Target, a DUF6318 domain-containing protein from Nocardioides: MRRHLAYAAALLLALTACSGDDPEPKVADPTPSASPSPSESAAPAKEEWEKKTDDGAVAFVEHWVDVFNKARSGGDTEELSRLSSPDCETCSNFMKLIDQIYGAGGSVETKGWRVAQFGEPLNSPAAESVLPISVDQAPQILRKTADSKPQRNSGGRAGFIAFIAWNSGRWQMTRLDITE

Starting binder, a nanobody of 126 residues: QVQLQESGGGLVQAGGSLRLSCAASGGTDSIERMAWFRQAPGKAREFAAGISTDFGITDYEDSVKGRFTISRDNAKNTMYLQMNSLKPEDTAVYYCAAGETDLGFYQFFRDEYDYWGKGTQVTVSS

Backbone model:
């Protein structure tokens, strides 16, 4: 939803009944323009996934999945790398695989992953969130090179545990484990 | 049918090294991943190390990480396990396994494999 950060201006609608006859003479003053409120430099509002909150952690996992889908379809792992800790072995393997496929002239065709459900957060230290998730994996066609026979995967639902940590003002994926 | 033949097992003193080989033959174009499993006396078979055939992505059981190195020569359809700093706890029958499922972004090297070798004994004496 691209319009959720709209500033809500208060509109004053006066539905006043006319209150009595008032013979007050009108003073015809030129109304000076109200000074525009100084608008602070419009810093973009933080996205939900950028906030250190429980809702922010959930939003971050969804955002990470969206960035992973983008990396698979486009071959650019730079953004996914920024959202992932170097210690996340699964993250590194995914990026290595994407880099190898696209570096060899291959491709990945898929609608990607979608987080279908979040389970109850597991107990964790304050700077970390541990979120069980259920992921719907769309079908995928993978070509290892431009001329390779396509490899097809029908997809399906899988369970994962996402470990994310807040460090230096942002979330990062630190571990992504499959469950059954 | 894919056939897997292990070699390189034997008796070695603790601290020593061995290199296992697994040669694959018969319809090997379908193999997408290979692994070593091991079974110590009286224990269940357990994953030790795995490798994807085309992408060189590896996975290791924690107890062997840093001591064992898996590799593959795609031209020879042969997988290797270099085992260094061997411990008596590494004593087991080591099995080669191969799978046709392309894991891609589903890094489950420890899951079901389609083909299995007969195993090679590794014995590490103290």
């Amino acid at each position: 939803m691209r319009r959720h950060l709209a500033y809500a201006a208060a509109l004053l609608l006066a539905l006043t009944a006319c209150s009595g006859d008032d013979p007050e003479p009108k003073v015809a003053d030129p109304t000076p323009s109200a000074s525009p409120s100084p608008s602070e430099s419009a810093a973009p509002a933080k996205e939900e996934w950028e906030k250190k909150t429980d809702d922010g952690a959930v939003a971050f996992v969804e955002h990470w999945v969206d960035v992973f889908n983008k990396a698979r379809s486009g071959g650019d792992t730079e953004e996914l790398s920024r959202l992932s800790s170097p210690d996340c072995e699964t993250c590194s393997n995914f990026m290595k695989l994407i880099d190898q496929i696209y570096g060899a002239g291959g491709s990945v065709e898929t609608k990607g992953w979608r987080v279908a459900q979040f389970g109850e957060p597991l107990n964790s230290p304050a700077a970390e969130s541990v979120l069980p998730i259920s992921v719907d994996q769309a079908p995928q066609i993978l070509r290892k090179t431009a001329d390779s026979k396509p490899q097809r995967n029908s997809g399906g639902r899988a369970g994962f545990i996402a470990f994310i940590a807040w460090n230096s003002g942002r979330w990062q994926m630190t571990r992504l484990d499959i469950t059954e | 049918q894919v056939q897997l033949q292990e070699s390189g097992g034997g008796l070695v003193q603790a601290g020593g090294s061995l290199r296992l080989s697994c040669a694959a033959s018969g319809g090997t174009d379908s193999i997408e991943r290979m692994a070593w499993f091991r079974q110590a006396p009286g224990k269940a078979r357990e994953f030790a190390a795995g490798i994807s055939t085309d992408f060189g992505i590896t996975d290791y059981e924690d107890s062997v990480k840093g001591r064992f190195t898996i590799s593959r020569d795609n031209a020879k359809n042969t997988m290797y396990l270099q085992m260094n700093s061997l411990k008596p706890e590494d004593t087991a029958v080591y099995y080669c396994a191969a799978g046709e499922t392309d894991l891609g972004f589903y890094q489950f090297f420890r899951d079901e494999y389609d083909y299995w070798g007969k195993g090679t004994q590794v014995t590490v004496s103290s």

The site combines a helical surface, running from target E89 to I101 with R72 nearby, and strands bearing Q137, Q140, L142, A158, F160 and I178, with K144 in a loop. Numbering is sequential along each chain, not by an antibody scheme. All structures and binding outcomes here are computed predictions, not measurements. Each mutant is compared with the baseline, the best design so far. The starting nanobody has no reliable pose, so its residues have no assignable contacts.

The first mutant, F105H/F108P, replaces two phenylalanines in the binder's CDR3. It ranks worse and likewise finds no definite pose. Lost hydrophobic surface may be responsible, but the mutations cannot be separated.

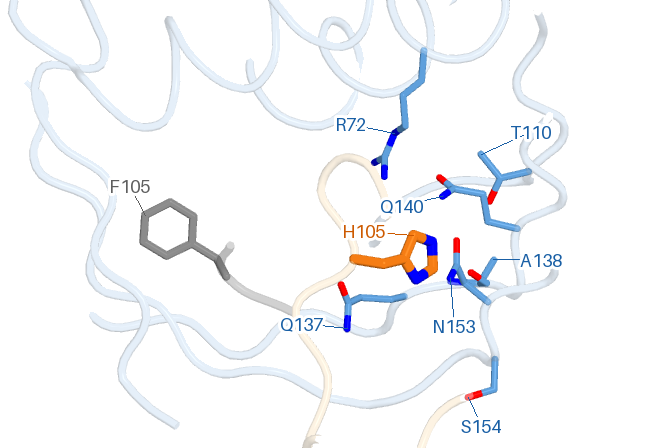
F105H near target R72, Q137 and Q140, with the old binder laid onto the new pose; old side chains are gray, new ones orange and target residues blue. Throughout, dashed lines are the polar contacts of just the one model drawn; the text goes by what most predictions agree on, which may be fewer bonds.

F55Y adds a hydroxyl to a CDR2 ring of unknown placement. The ranking is essentially unchanged, and the baseline stays. Y55 does settle against target L97, Q100, I101 and K144, a mix of aliphatic and polar groups that can suit an aromatic ring.

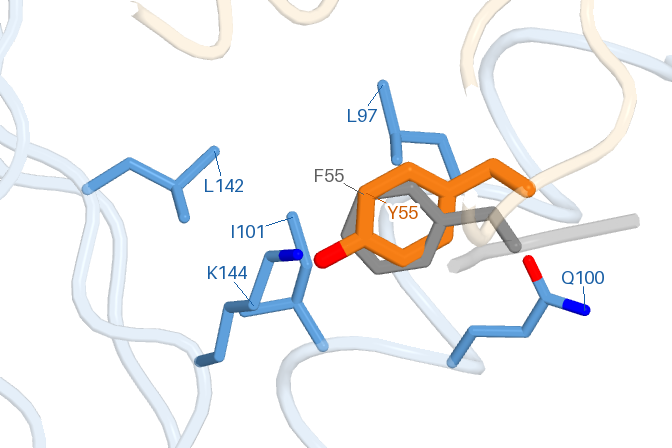
F55Y with target L97, Q100, I101, L142 and K144.

F105L/Y106E exchanges neighboring CDR3 aromatics for an aliphatic and an acidic residue. The calculation disfavors the pair, and without a credible pose no contact can explain why.

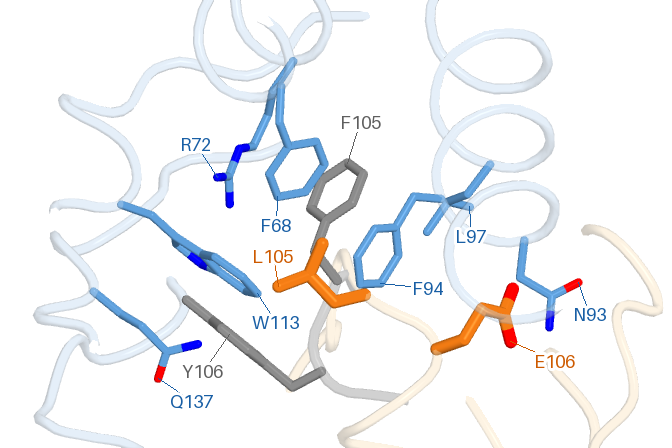
F105L/Y106E with target F68, R72, F94 and L97.

F55W/D102G/F105I enlarges the CDR2 ring while removing a charge and a ring from CDR3. The result is a predicted loss, with the binder's position still unresolved.

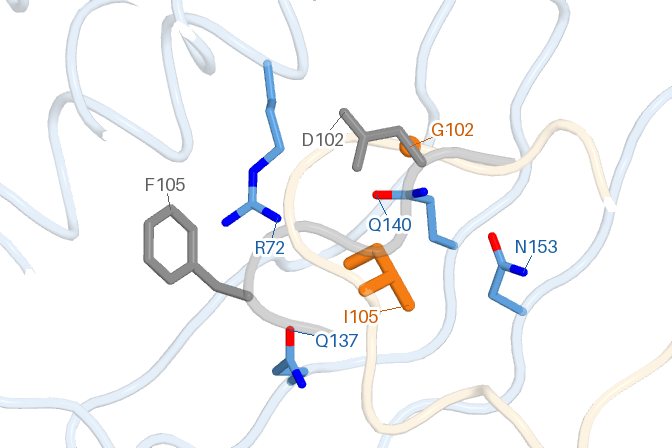
F105I and D102G near target R72, Q137, Q140 and N153, with the old binder laid onto the new pose.

F105I is next made alone. It ranks worse, again without a dependable pose. Since isoleucine is also hydrophobic, the size or flat shape of phenylalanine probably matters here.

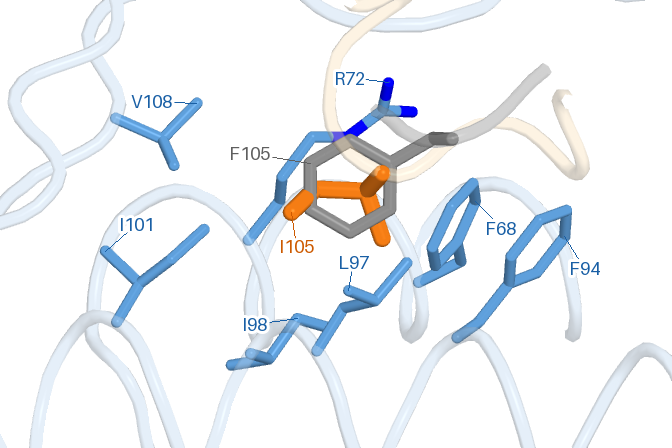
F105I with target F68, R72, F94, L97 and I101.

E32L/F105I adds the removal of a CDR1 charge to that substitution. This mutant is expected to reduce affinity and remains unplaced, so leucine offers no evident rescue.

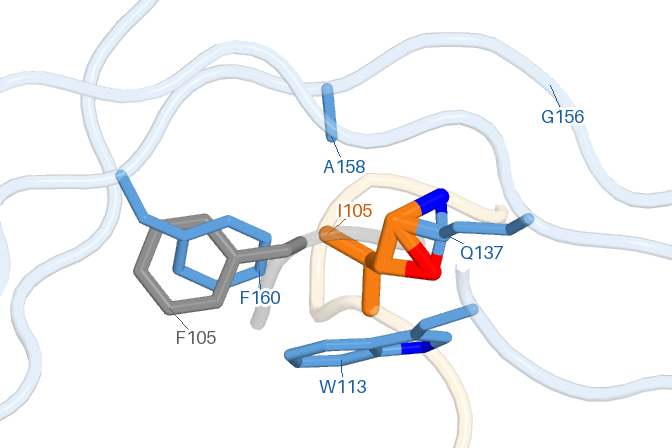
F105I near target W113, Q137, A158 and F160, with the old binder laid onto the new pose.

L103R/G104L/Q107L rearranges the hydrophobic residues of CDR3 and adds a positive charge. It ranks better and becomes the baseline. A pose emerges in which binder L104 rests on target L97 and L142, while R103 and L107 have no consistent partners. Giving a former glycine a nonpolar side chain plausibly helps, although the credit belongs to the group.

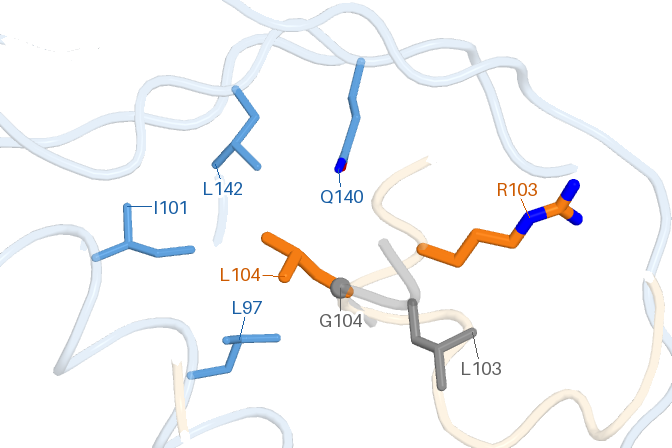
G104L and L103R with target L97, I101, Q140 and L142.

G56D/T101R changes a CDR2 glycine that grazes target K96 and a CDR3 threonine that brushes target N153. This is a predicted gain, and both mutations are kept. D56 makes a backbone hydrogen bond to target Q100, and R101 lies against target Q151. The pose also moves: binder F105 gains target Q140 and L107 gains L97, while L104 leaves L97 and L142, and Y106 leaves Q137. Framework D62 ends up near the like-charged target E89. The benefit may come from this reseating as much as from either new side chain.

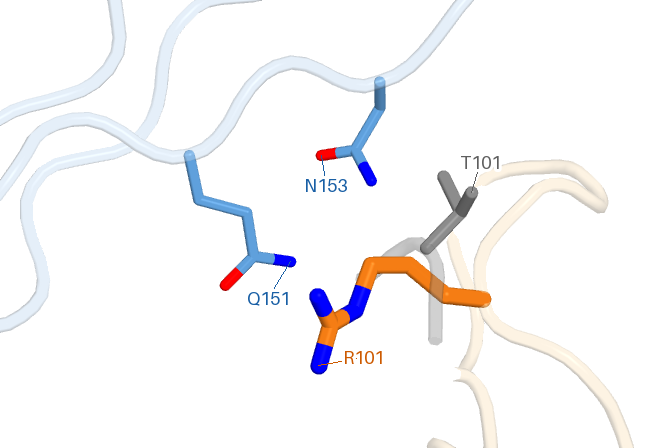
T101R with target Q151 and N153.

In F55V/L104Y, the original phenylalanine contacts target L97, I101 and K144, and the leucine now lies on target Q137, A158 and I178. The mutant ranks far worse and loses its defined pose. Valine may be too short to span the first patch, or tyrosine too bulky for the second.

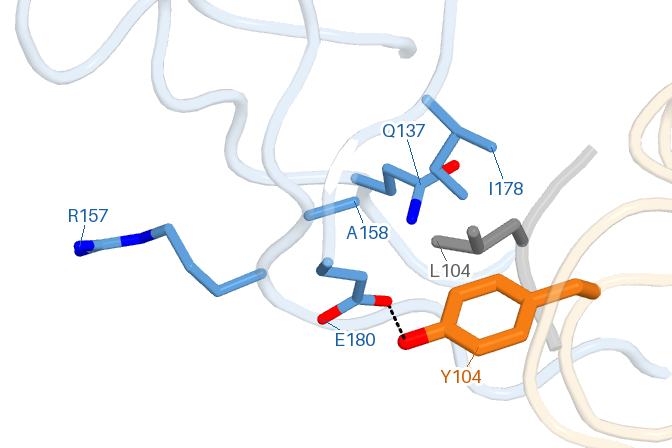
L104Y with target Q137, R157, A158 and I178.

Y106P/E112D replaces a tyrosine with no regular partner and shortens a glutamate that leans on target I178. The calculation strongly disfavors it, and the binder can no longer be placed reliably. Proline could distort CDR3, and aspartate might fall short of I178.

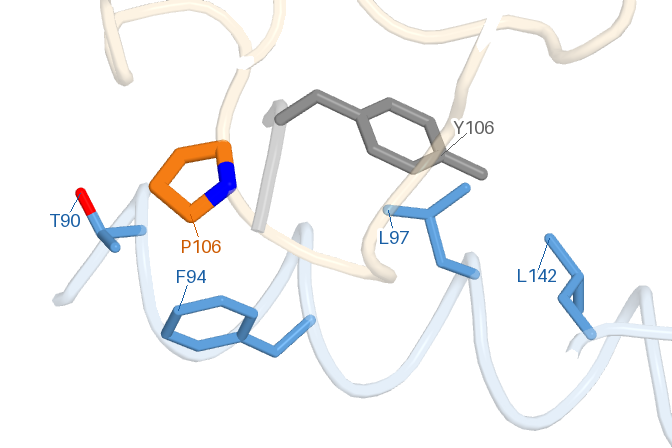
Y106P with target T90, F94, L97 and L142.

F108P alone removes a ring that touches target T90, F94, F160, L176 and I178. The prediction hardly moves, and the baseline is retained. Proline keeps only I178, but the binder shifts: T58 forms a backbone hydrogen bond to target N93, L104 returns to L97 and L142, and D62 moves away from E89. These changes may offset the lost packing, which includes binder F105 on Q140 and L107 on L97.

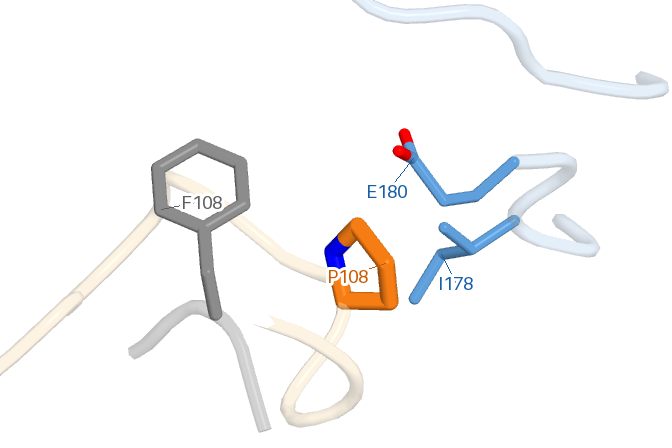
F108P near target I178 and E180, with the old binder laid onto the new pose.

D54Y/F105Y/E112D alters an aspartate salt-bridged to target K144, a phenylalanine set among target F68, R72, F94, L97 and Q140, and the glutamate on I178. A large predicted loss follows, with no trustworthy pose. Tyrosine cannot preserve the salt bridge, and a hydroxyl at 105 may be costly to bury. E112D has now appeared in two large losses, but never alone.

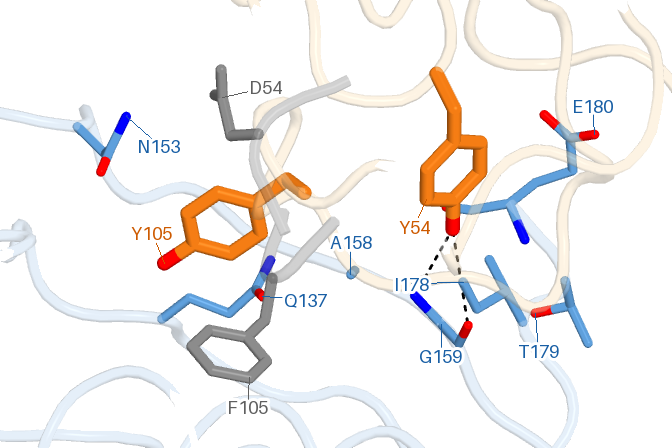
F105Y and D54Y with target Q137, N153, A158 and I178.

Y106F takes the hydroxyl off the CDR3 tyrosine that lacks a stable contact. It is expected to enhance affinity and enters the baseline. F106 nestles against target F68, R72, F94 and L97, and binder F108 picks up target W113. Because the mutation stands alone, the effect is its own: the ring can probably enter this largely nonpolar patch once it has no hydroxyl to desolvate.

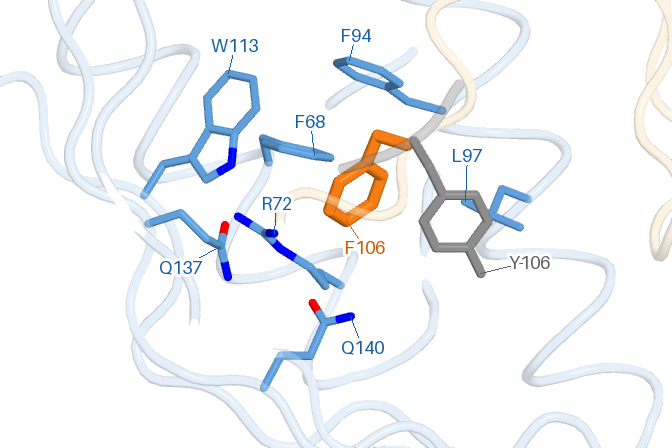
Y106F with target F68, R72, F94, L97 and W113.

D102Q/D111S neutralizes two CDR3 aspartates, the first just reaching target N153 and the second lying on target I178. The calculation favors the pair, which is carried forward. Q102 forms a backbone hydrogen bond to N153, and S111 retains only a glancing contact with I178. In CDR2, D54 gains packing on target K144 and I57 on Q100. The new bond may help, as may removing a charge from beside a hydrophobic residue.

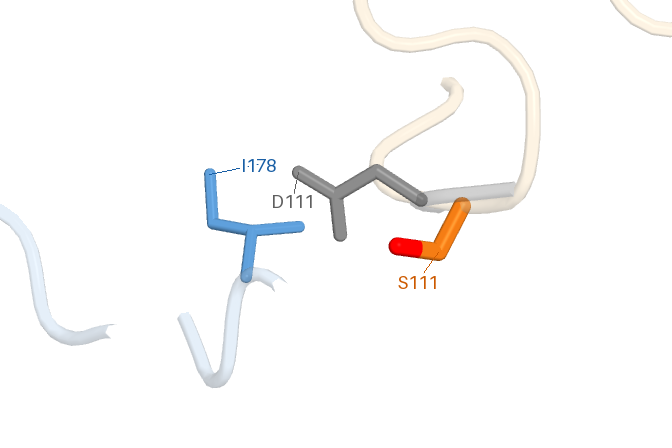
D111S with target I178.

I57V/F108P trims an isoleucine that spans target N93, K96, L97 and Q100, and replaces the ring now on target T90 and I178. It ranks far worse, with no convincing pose. The earlier tolerance of F108P casts suspicion on valine, although the baseline has changed since then.

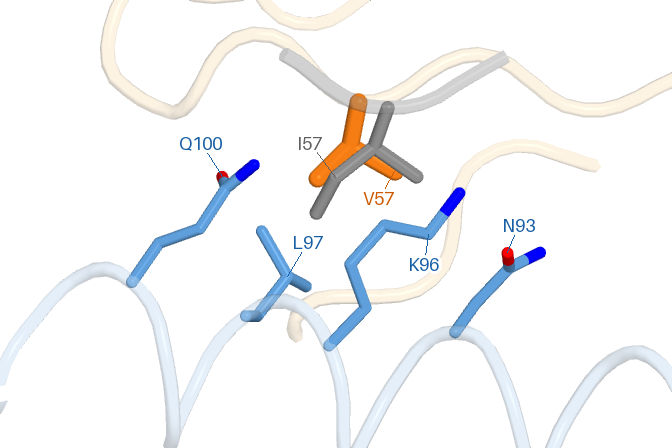
I57V with target N93, K96, L97 and Q100.

D29S/I57V pairs the same trimming with a change at a CDR1 aspartate that has no lasting target contact. Predicted binding falls sharply. S29 also lacks a partner, while V57 keeps target N93 and K96 but loses L97 and Q100. Binder D54 stops packing on K144 and F108 leaves T90, although binder E32 gains a salt bridge to K144. Isoleucine's extra carbon likely helps seat CDR2, but I57V is never tested by itself.

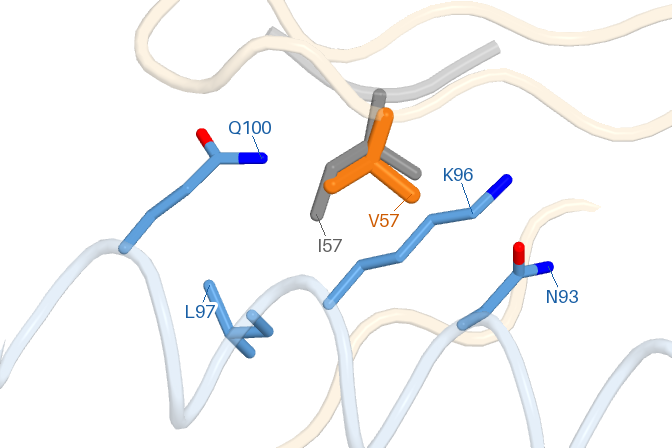
I57V and target residues N93, K96, L97 and Q100.

E32L/R103V replaces a glutamate that skims target Q151 and an arginine hydrogen-bonded to the backbone of target R157. The calculation heavily disfavors this mutant, and its pose is uncertain. Valine's side chain cannot donate a hydrogen bond, which is a plausible cause, though E32L may contribute.

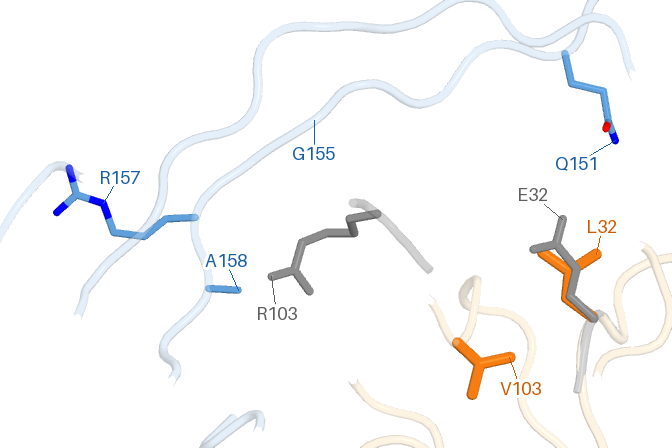
R103V and E32L near target Q151, G155, R157 and A158, with the mutant laid onto the earlier design's pose.

The best design carries G56D/T101R/D102Q/L103R/G104L/Y106F/Q107L/D111S. It ranks far better than the start, and its interface is predicted with moderate confidence.

Final sequence: QVQLQESGGGLVQAGGSLRLSCAASGGTDSIERMAWFRQAPGKAREFAAGISTDFDITDYEDSVKGRFTISRDNAKNTMYLQMNSLKPEDTAVYYCAAGERQRLFFLFFRSEYDYWGKGTQVTVSS

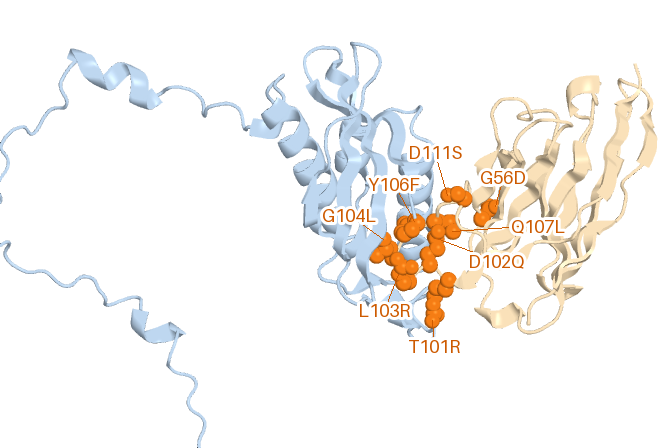
The final complex, with the target pale blue, the binder pale orange and side chains that differ from the start as orange spheres.

The predictions favor a hydrophobic CDR3 stretch covering both helix and strands. Binder L104 sits on target Q137, A158 and F160, and F105 among target R72, L97, I101, V108, Q140 and L142. F106 ends on target F94, L107 on L97, F108 on T90 and I178, and F109 on N93. The clearest preferences are phenylalanine over isoleucine at 105 and over tyrosine at 106, whereas 108 tolerates proline in one background. CDR2 appears to need an aromatic at 55 and isoleucine at 57 against the helix around target L97 and Q100.

Polar contacts border this core: binder D54 pairs with target K144 and K65 with E89, while D56, Q102 and R103 make hydrogen bonds involving backbone with target Q100, N153 and R157, respectively. Binder D59 and D62 remain near target E89, a possible repulsion that no mutation addresses. The calculations argue against shortening binder 55, 57 or 112, putting tyrosine at 104 or 105 or proline at 106, and removing the charges at 54 or 103, though each of these warnings rests on combined mutations.